The starting design was an antibody Fv directed at a bacterial DUF4411 family protein, and it sat across a largely helical patch with both chains engaged.

Target sequence: MDLREGPSTRIDLEEDVDVDLLRRVIEEGYARDLTDQEIEIIGRDPFLISHALKSPDQRCVVTAEISKPSKQRANRKVPDVCNDFGIRPMDSF

Starting design: VH: EVQLVQSGPELKKPGASVKVSCKASGYTSSYSYLNWVRQAPGQGLEWMGWILYGNSQLTYADDFKGRFVFSLDTSVSTAYLQISSLKAEDTAVYYCERFISSTNWGQGTLVTVSS VL: DIQVTQSPSSLSASVGDRVTITCITSTDINYYNNWYQQKPGKVPKLLISGKGYLEPGVPSRFSGSGSGTDFTLTISSLQPEDVATYYCLQLNGSLFTFGQGTKVEIK

Modelled complex:
Amino acid sequence: MDLREGPSTRIDLEEDVDVDLLRRVIEEGYARDLTDQEIEIIGRDPFLISHALKSPDQRCVVTAEISKPSKQRANRKVPDVCNDFGIRPMDSF
Amino acid sequence: EVQLVQSGPELKKPGASVKVSCKASGYTSSYSYLNWVRQAPGQGLEWMGWILYGNSQLTYADDFKGRFVFSLDTSVSTAYLQISSLKAEDTAVYYCERFISSTNWGQGTLVTVSS
Amino acid sequence: DIQVTQSPSSLSASVGDRVTITCITSTDINYYNNWYQQKPGKVPKLLISGKGYLEPGVPSRFSGSGSGTDFTLTISSLQPEDVATYYCLQLNGSLFTFGQGTKVEIK
């Protein structure tokens, strides 16, 4: 999974985390009451998505995951979460 | 369930330093963050700042820039609050609070600064 | 400079009364408002999080509402065990700010 800005510029994930955006991605994108097991399943995806959310019109997330809108909570796929926030998911293929 | 266990009460003289620990007994994810909250006797809650477990990124509230230092030792799942050059007005209960999905509060650490 | 104004600072009401506490801040509509209950001698407890989500185990007489800059905690029918101080917490620009607190008593 990869973060890009503009015409395919990769973005370094060493940016400072915006806590408000991270909280929104986790709670609105996945669930408000995630279990420790669910958090482990999600992994670091919320960090990447939150960085894209800093500039949703200029940033996109590159992922190999396939949209599965019926999945819930920790099983939600990155494209579906990105769409909730108006972030364009891009195929890594 | 994650529990936050804080170090015991401290009695200090003005000018000394104190280090409060907050140990998580359970899973702590990289996107968990920890708030430090102060409550002076008879007063309300006062947010001091946060530290993010994943990368130790931190923010201090304006009134707590300077003498207050947050740190982490992720190898033992323990966060620390260090207060230097203690003043009488630092007398308070200091709480740690995990702030993701659901909150867990430490039991609080009373720091008393008395001449 | 983030300010959060909570009102009233204290109130006294009878068992069964509807109680309303407000929290006003300058805000972005994307930010969340949390409500905490602190009983005497106890650590604070989260009641309402985010967009009015009632935390597990919290009685249904508690509700949170509001948007923009105005947020409200409501107790539909005050009970003796609700004697506590209530705090709102706002998240704005990665900064958190507590309201001053509202002490609720039974008369």

All structures and outcomes described here were computed, and none was checked by experiment. Numbering runs sequentially along each chain rather than by an antibody scheme. Binder residues are marked heavy or light, and unmarked residues are the target's.

Heavy Y31 lay against a mostly nonpolar surface formed by L22, I26, I39, G43, P46 and F47. Heavy Y33, heavy W50 and light F96 gathered around V19, while heavy F99 rested on R23 and heavy I100 on I26. Heavy R98 added a salt bridge to D36.

## Round 1: light G52D and light S94G

Light G52D replaced a glycine with no stable target contact, and light S94G a serine that grazed D18 and V19. Compared with the running best, the binder carrying both showed essentially no change in predicted affinity, and neither was kept. Light G94 made a backbone hydrogen bond to D20, while light D52 found no partner. Elsewhere a hydrogen bond to R32 gave way to one with D33, so gains and losses may have cancelled.

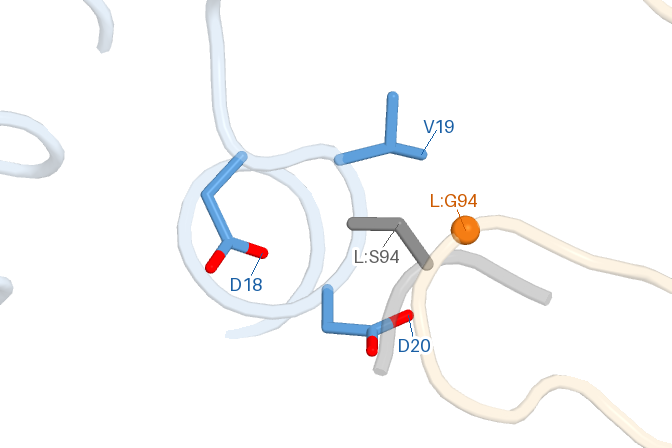
Light S94G beside D18, V19 and D20, with the old side chain gray, the new one orange and target residues blue. Here and below, any dashes link polar atoms that lie close in one sampled model; a bond that most other predictions lack is treated as absent in the text.

## Round 2: heavy Y31D and light Y53W

Heavy Y31D replaced the tyrosine that covered the nonpolar surface and hydrogen-bonded to the I39 backbone, and light Y53W enlarged a ring resting on R32. Predicted binding seemed weaker than for the running best. The variant could not be placed reliably, but a short, charged aspartate would plausibly be a poor match for that surface.

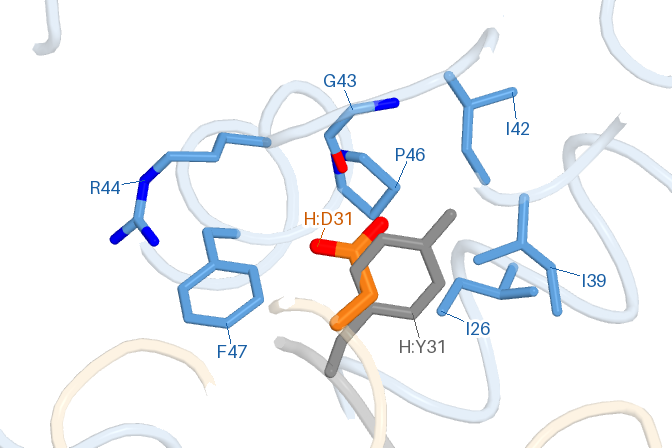
Heavy Y31D with target residues including I26, I39, P46 and F47.

## Round 3: heavy Y31H and light S94M

Heavy Y31H altered the same tyrosine, while light S94M lengthened the side chain skirting D18 and V19. Modelled binding went down, and the starting design remained the running best. Again no dependable pose emerged. Histidine may have been too small and polar to stand in for tyrosine, although the methionine could also have contributed.

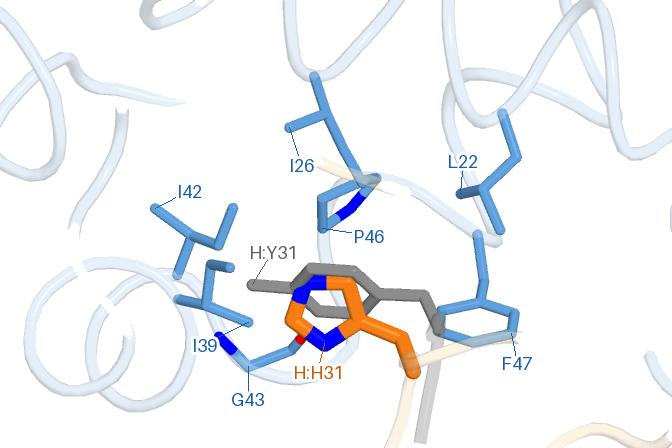
Heavy Y31H with target residues including L22, I26, I39 and F47.

## Round 4: heavy T28S and heavy S101G

Heavy T28S trimmed a residue without lasting contacts, and heavy S101G removed a CDR-H3 side chain that brushed I26, E27 and the stretch from A31 to L34. Against the running best, this binder showed a large gain in predicted affinity, and both replacements were carried forward.

Heavy S28 made a backbone hydrogen bond to E40, and heavy G101 lightly touched L34 and I39. Heavy Y33 reached I26 and F47 and light Y31 bonded to E28, though heavy Y31 left L22 and I26. Glycine may have let the loop settle more comfortably, but neither replacement was tried alone.

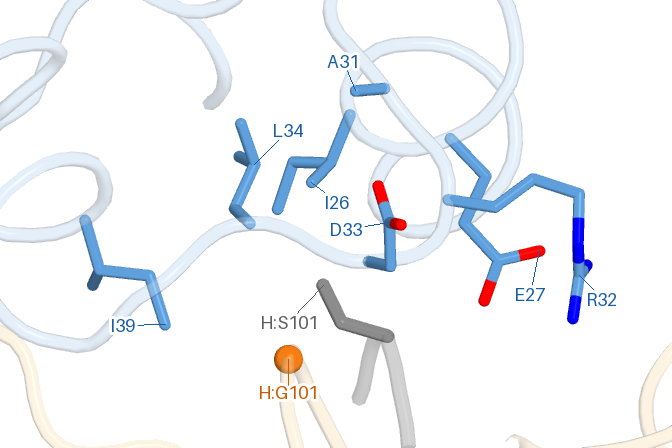
Heavy S101G with target residues including I26, E27, L34 and I39.

## Round 5: heavy S32Y and light L91I

Heavy S32Y changed a serine with no regular partner, and light L91I reshaped a leucine lying against V19 and D20. Computed binding strength seemed higher than for the running best, and this variant took its place. Light I91 met D20 and R23, and heavy S29 gained a hydrogen bond to E40. Heavy Y32 made no stable contact, so any contribution from it was probably indirect, perhaps through the shape of CDR-H1.

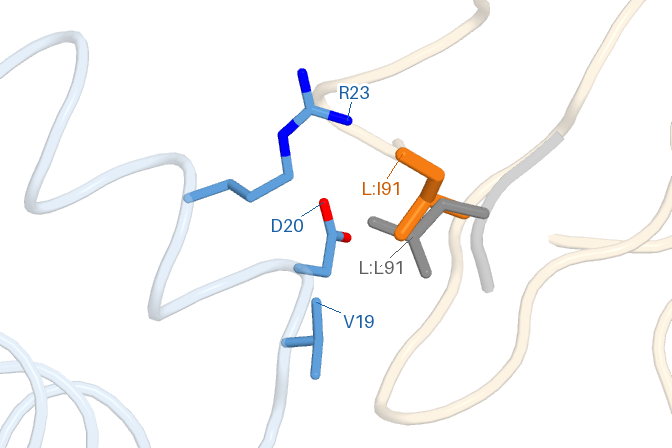
Light L91I beside V19, D20 and R23.

## Round 6: heavy F99Y and light G52D

Heavy F99Y added a hydroxyl to the ring resting on R23, and light G52D again changed the noncontacting glycine. Predicted binding fell sharply. Heavy Y99 stayed on R23 and hydrogen-bonded to it, and light D52 remained unengaged, but heavy Y33 and heavy Y53 both lost F47. The new bond apparently did not repay the lost nonpolar packing.

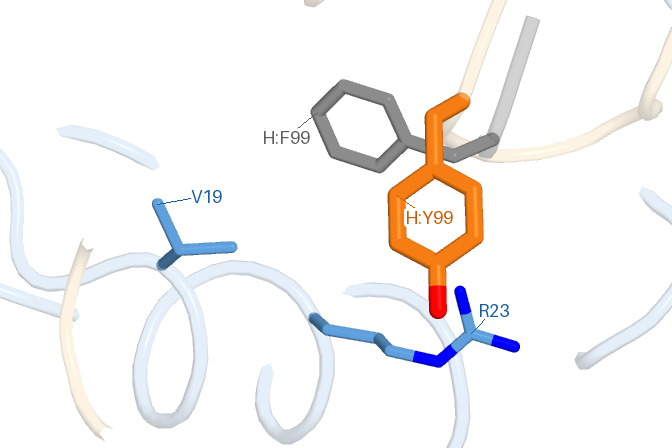
Heavy F99Y beside V19 and R23.

## Round 7: light G52D and light N92Y

Light G52D was next paired with light N92Y, at an asparagine that just reached D20. Relative to the running best, the binder showed a large loss of predicted affinity. Light Y92 still only grazed D20, and light D52 had no partner. The cost may have arisen elsewhere: heavy Y53 left F47, light Y31 lost its packing against R24 and E28, and heavy E1 approached the like-charged D36.

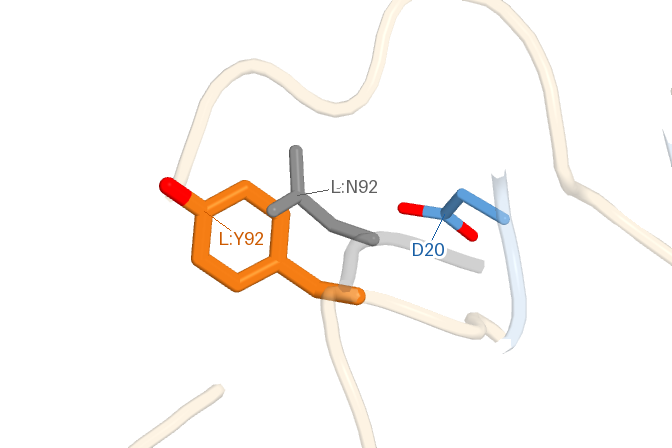
Light N92Y beside D20.

## Round 8: heavy Y33F and heavy G101I

Heavy Y33F took the hydroxyl from a ring lying on I39 and F47, and heavy G101I added bulk where glycine had skimmed L34 and I39. Modelled binding seemed far weaker than for the running best. Heavy F33 moved to V17, V19 and L22, while heavy I101 pressed against I26, R32, D33 and I39. Despite these contacts, the isoleucine may have acted as a wedge that disturbed neighbouring packing.

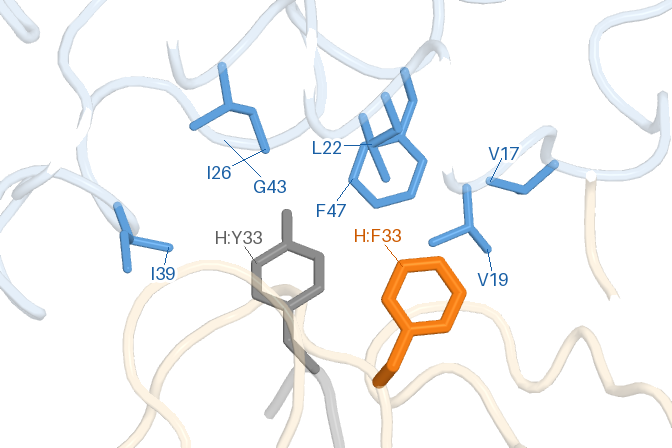
Heavy Y33F with target residues including V17, V19, L22, I39 and F47.

## Round 9: heavy Y33F and heavy I100L

Heavy Y33F returned with heavy I100L, which changed the branching of a side chain touching R23 and I26. With this pair, predicted binding went down. Heavy L100 kept only I26, and heavy F33 again exchanged I39 and F47 for V17, V19 and L22. The repeated move suggested that the tyrosine hydroxyl helped to position the ring.

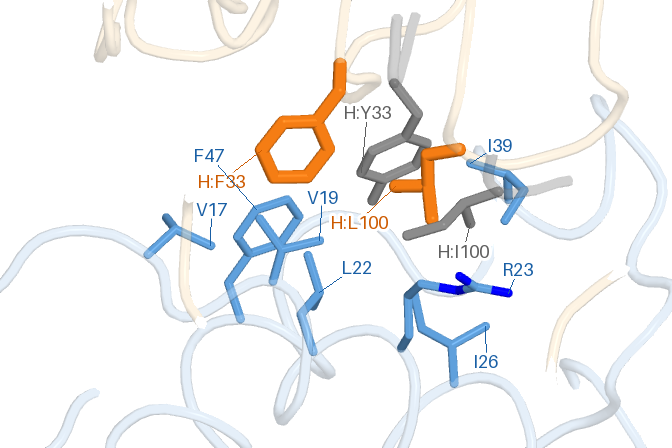
Heavy Y33F and heavy I100L with target residues including V19, R23, I26 and F47.

## Round 10: heavy I100L and heavy G101I

Heavy I100L and heavy G101I together altered the CDR-H3 segment facing R23, I26, L34 and I39. Compared with the running best, this binder showed a steep loss of computed affinity. Heavy L100 retained R23 and I26, and heavy I101 met D36 and I39, but heavy S29 lost its bond to E40 and heavy Y53 left F47. Crowding at the former glycine was again a plausible cause.

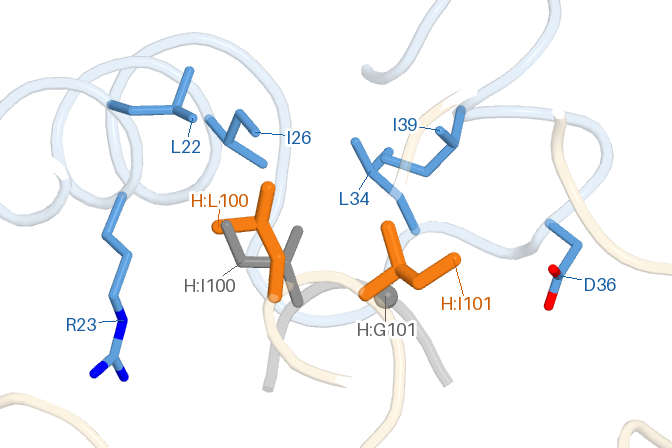
Heavy I100L and heavy G101I with target residues including R23, I26, D36 and I39.

## Round 11: heavy G101I and light K51R

Heavy G101I, near L34 and I39, was combined with light K51R at a lysine lacking stable contacts. Predicted binding strength seemed far below that of the running best. The pose shifted, with heavy I101 on I26 and I39, and heavy W50 and heavy L52 parted from V19 and V17 respectively. Light R51 formed a salt bridge to D20 but also approached the positive R24, which probably offset the attraction.

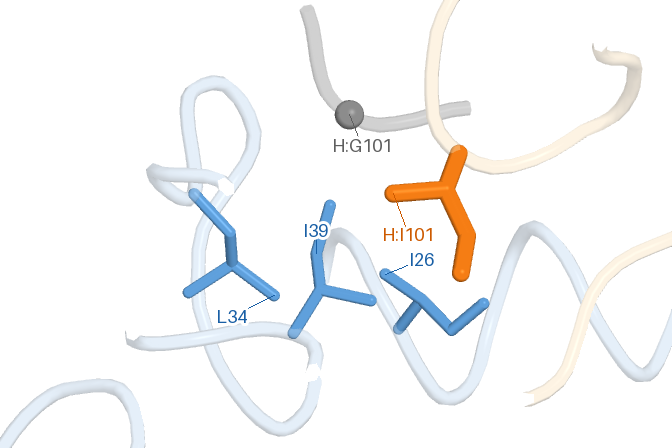
Heavy G101I beside I26, L34 and I39.

## Round 12: heavy Y33F and heavy G54I

Heavy Y33F, at the ring on I39 and F47, came with heavy G54I at an unengaged CDR-H2 glycine. Modelled binding declined. Heavy F33 touched only V19, and heavy I54 reached R44 and F47 while heavy Y53 lost F47. The isoleucine may therefore have displaced a useful contact in making its own.

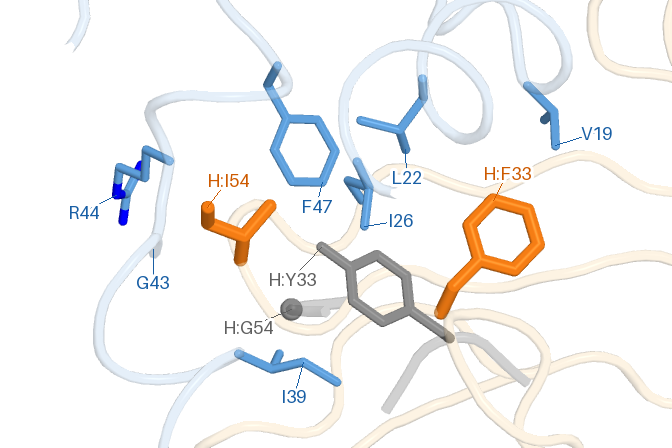
Heavy Y33F and heavy G54I with target residues including V19, I39, R44 and F47.

## Round 13: heavy S29R and heavy Y53F

Heavy S29R replaced a serine that touched D36 and hydrogen-bonded to E40, and heavy Y53F altered the ring on R44 and F47. Set against the running best, the variant showed a large drop in predicted affinity. Heavy R29 merely brushed E40, and heavy F53 held no stable contact. Arginine had a suitable charge for this acidic spot but was probably too long, though either replacement could have driven the loss.

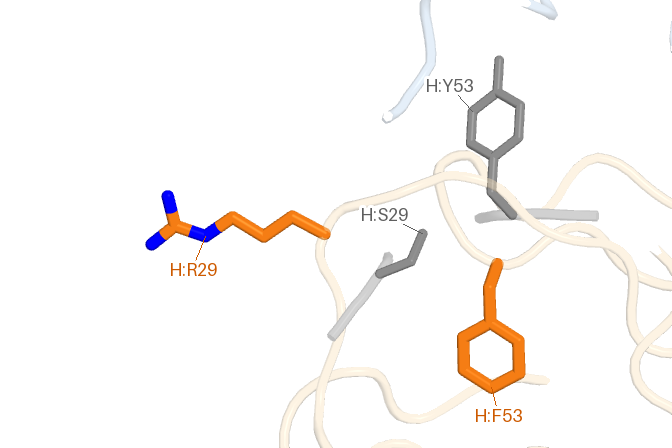
Heavy S29R and heavy Y53F, with the old binder laid onto the new pose and no target residue close enough to draw.

## Round 14: heavy I100L and light Y31F

Heavy I100L, at the contact with R23 and I26, accompanied light Y31F, whose tyrosine lay on R24 and E28 and hydrogen-bonded to E28 and R32. Computed binding seemed much weaker than for the running best. Light F31 kept only R24, and heavy L100 only I26. Phenylalanine has no hydroxyl with which to make those bonds, which likely explained part of the loss.

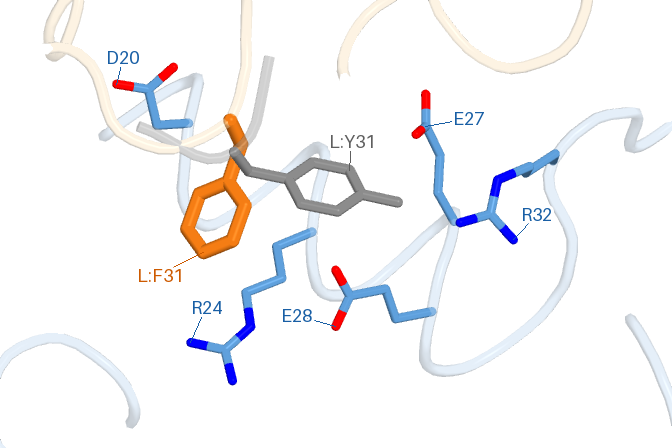
Light Y31F with target residues including R24, E28 and R32.

## Round 15: heavy S28L and light Y31P

Heavy S28L enlarged a serine at the fringe of D36, Q37 and E40, and light Y31P removed the tyrosine engaging R24, E28 and R32. Predicted binding dropped steeply. Neither new residue held a contact, and heavy S29 lost its bond to E40. Proline offered neither ring stacking nor a hydroxyl, and may also have distorted CDR-L1.

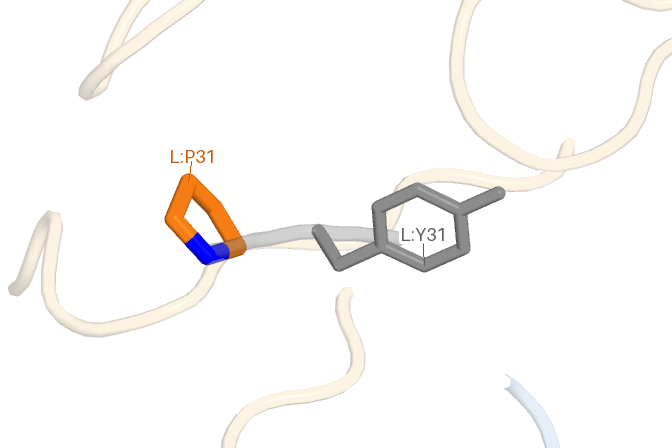
Light Y31P, with the old binder laid onto the new pose and no target residue close enough to draw.

## What the predictions favored

The best design overall came from round 5 and carried heavy T28S, heavy S32Y, heavy S101G and light L91I. Its predicted binding was far stronger than that of the starting design, and its interface was modelled with moderate confidence.

Final design: VH: EVQLVQSGPELKKPGASVKVSCKASGYSSSYYYLNWVRQAPGQGLEWMGWILYGNSQLTYADDFKGRFVFSLDTSVSTAYLQISSLKAEDTAVYYCERFIGSTNWGQGTLVTVSS VL: DIQVTQSPSSLSASVGDRVTITCITSTDINYYNNWYQQKPGKVPKLLISGKGYLEPGVPSRFSGSGSGTDFTLTISSLQPEDVATYYCLQINGSLFTFGQGTKVEIK

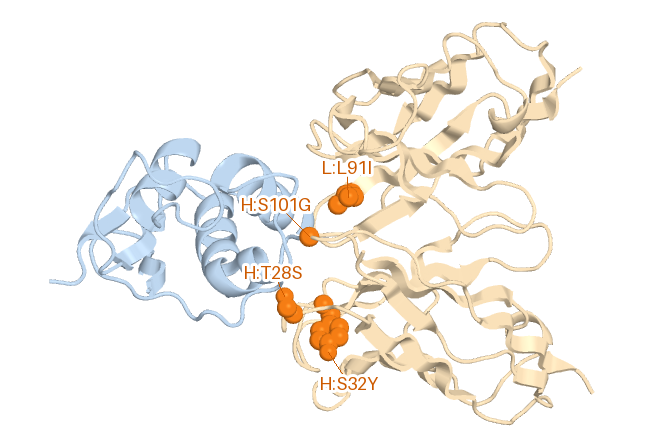
The final complex, with the target pale blue, the binder pale orange and the side chains that differ from the start as orange spheres.

The predictions favored tyrosines at heavy 31, 33 and 53, together covering I39, R44 and F47. Contact between heavy Y53 and F47 disappeared in most of the later variants predicted to bind less well, even when the replacements lay elsewhere. Heavy F99 and heavy I100 supplied nonpolar packing around R23 and I26. Heavy W50 and light F96 covered V19, and heavy R98 paired with D36, although these residues were never varied.

At the polar margins, the models preferred small serines in CDR-H1 near E40, and a tyrosine at light 31 to bond with E28 and R32. At heavy 101 they preferred glycine. They disfavored bulk at that position, smaller polar residues at heavy 31, a hydroxyl at heavy 99, leucine at heavy 100 and phenylalanine in place of the interface tyrosines tested. Because replacements always came in pairs, each preference remained an inference, best supported where it recurred with different partners, as at heavy 33, 100 and 101.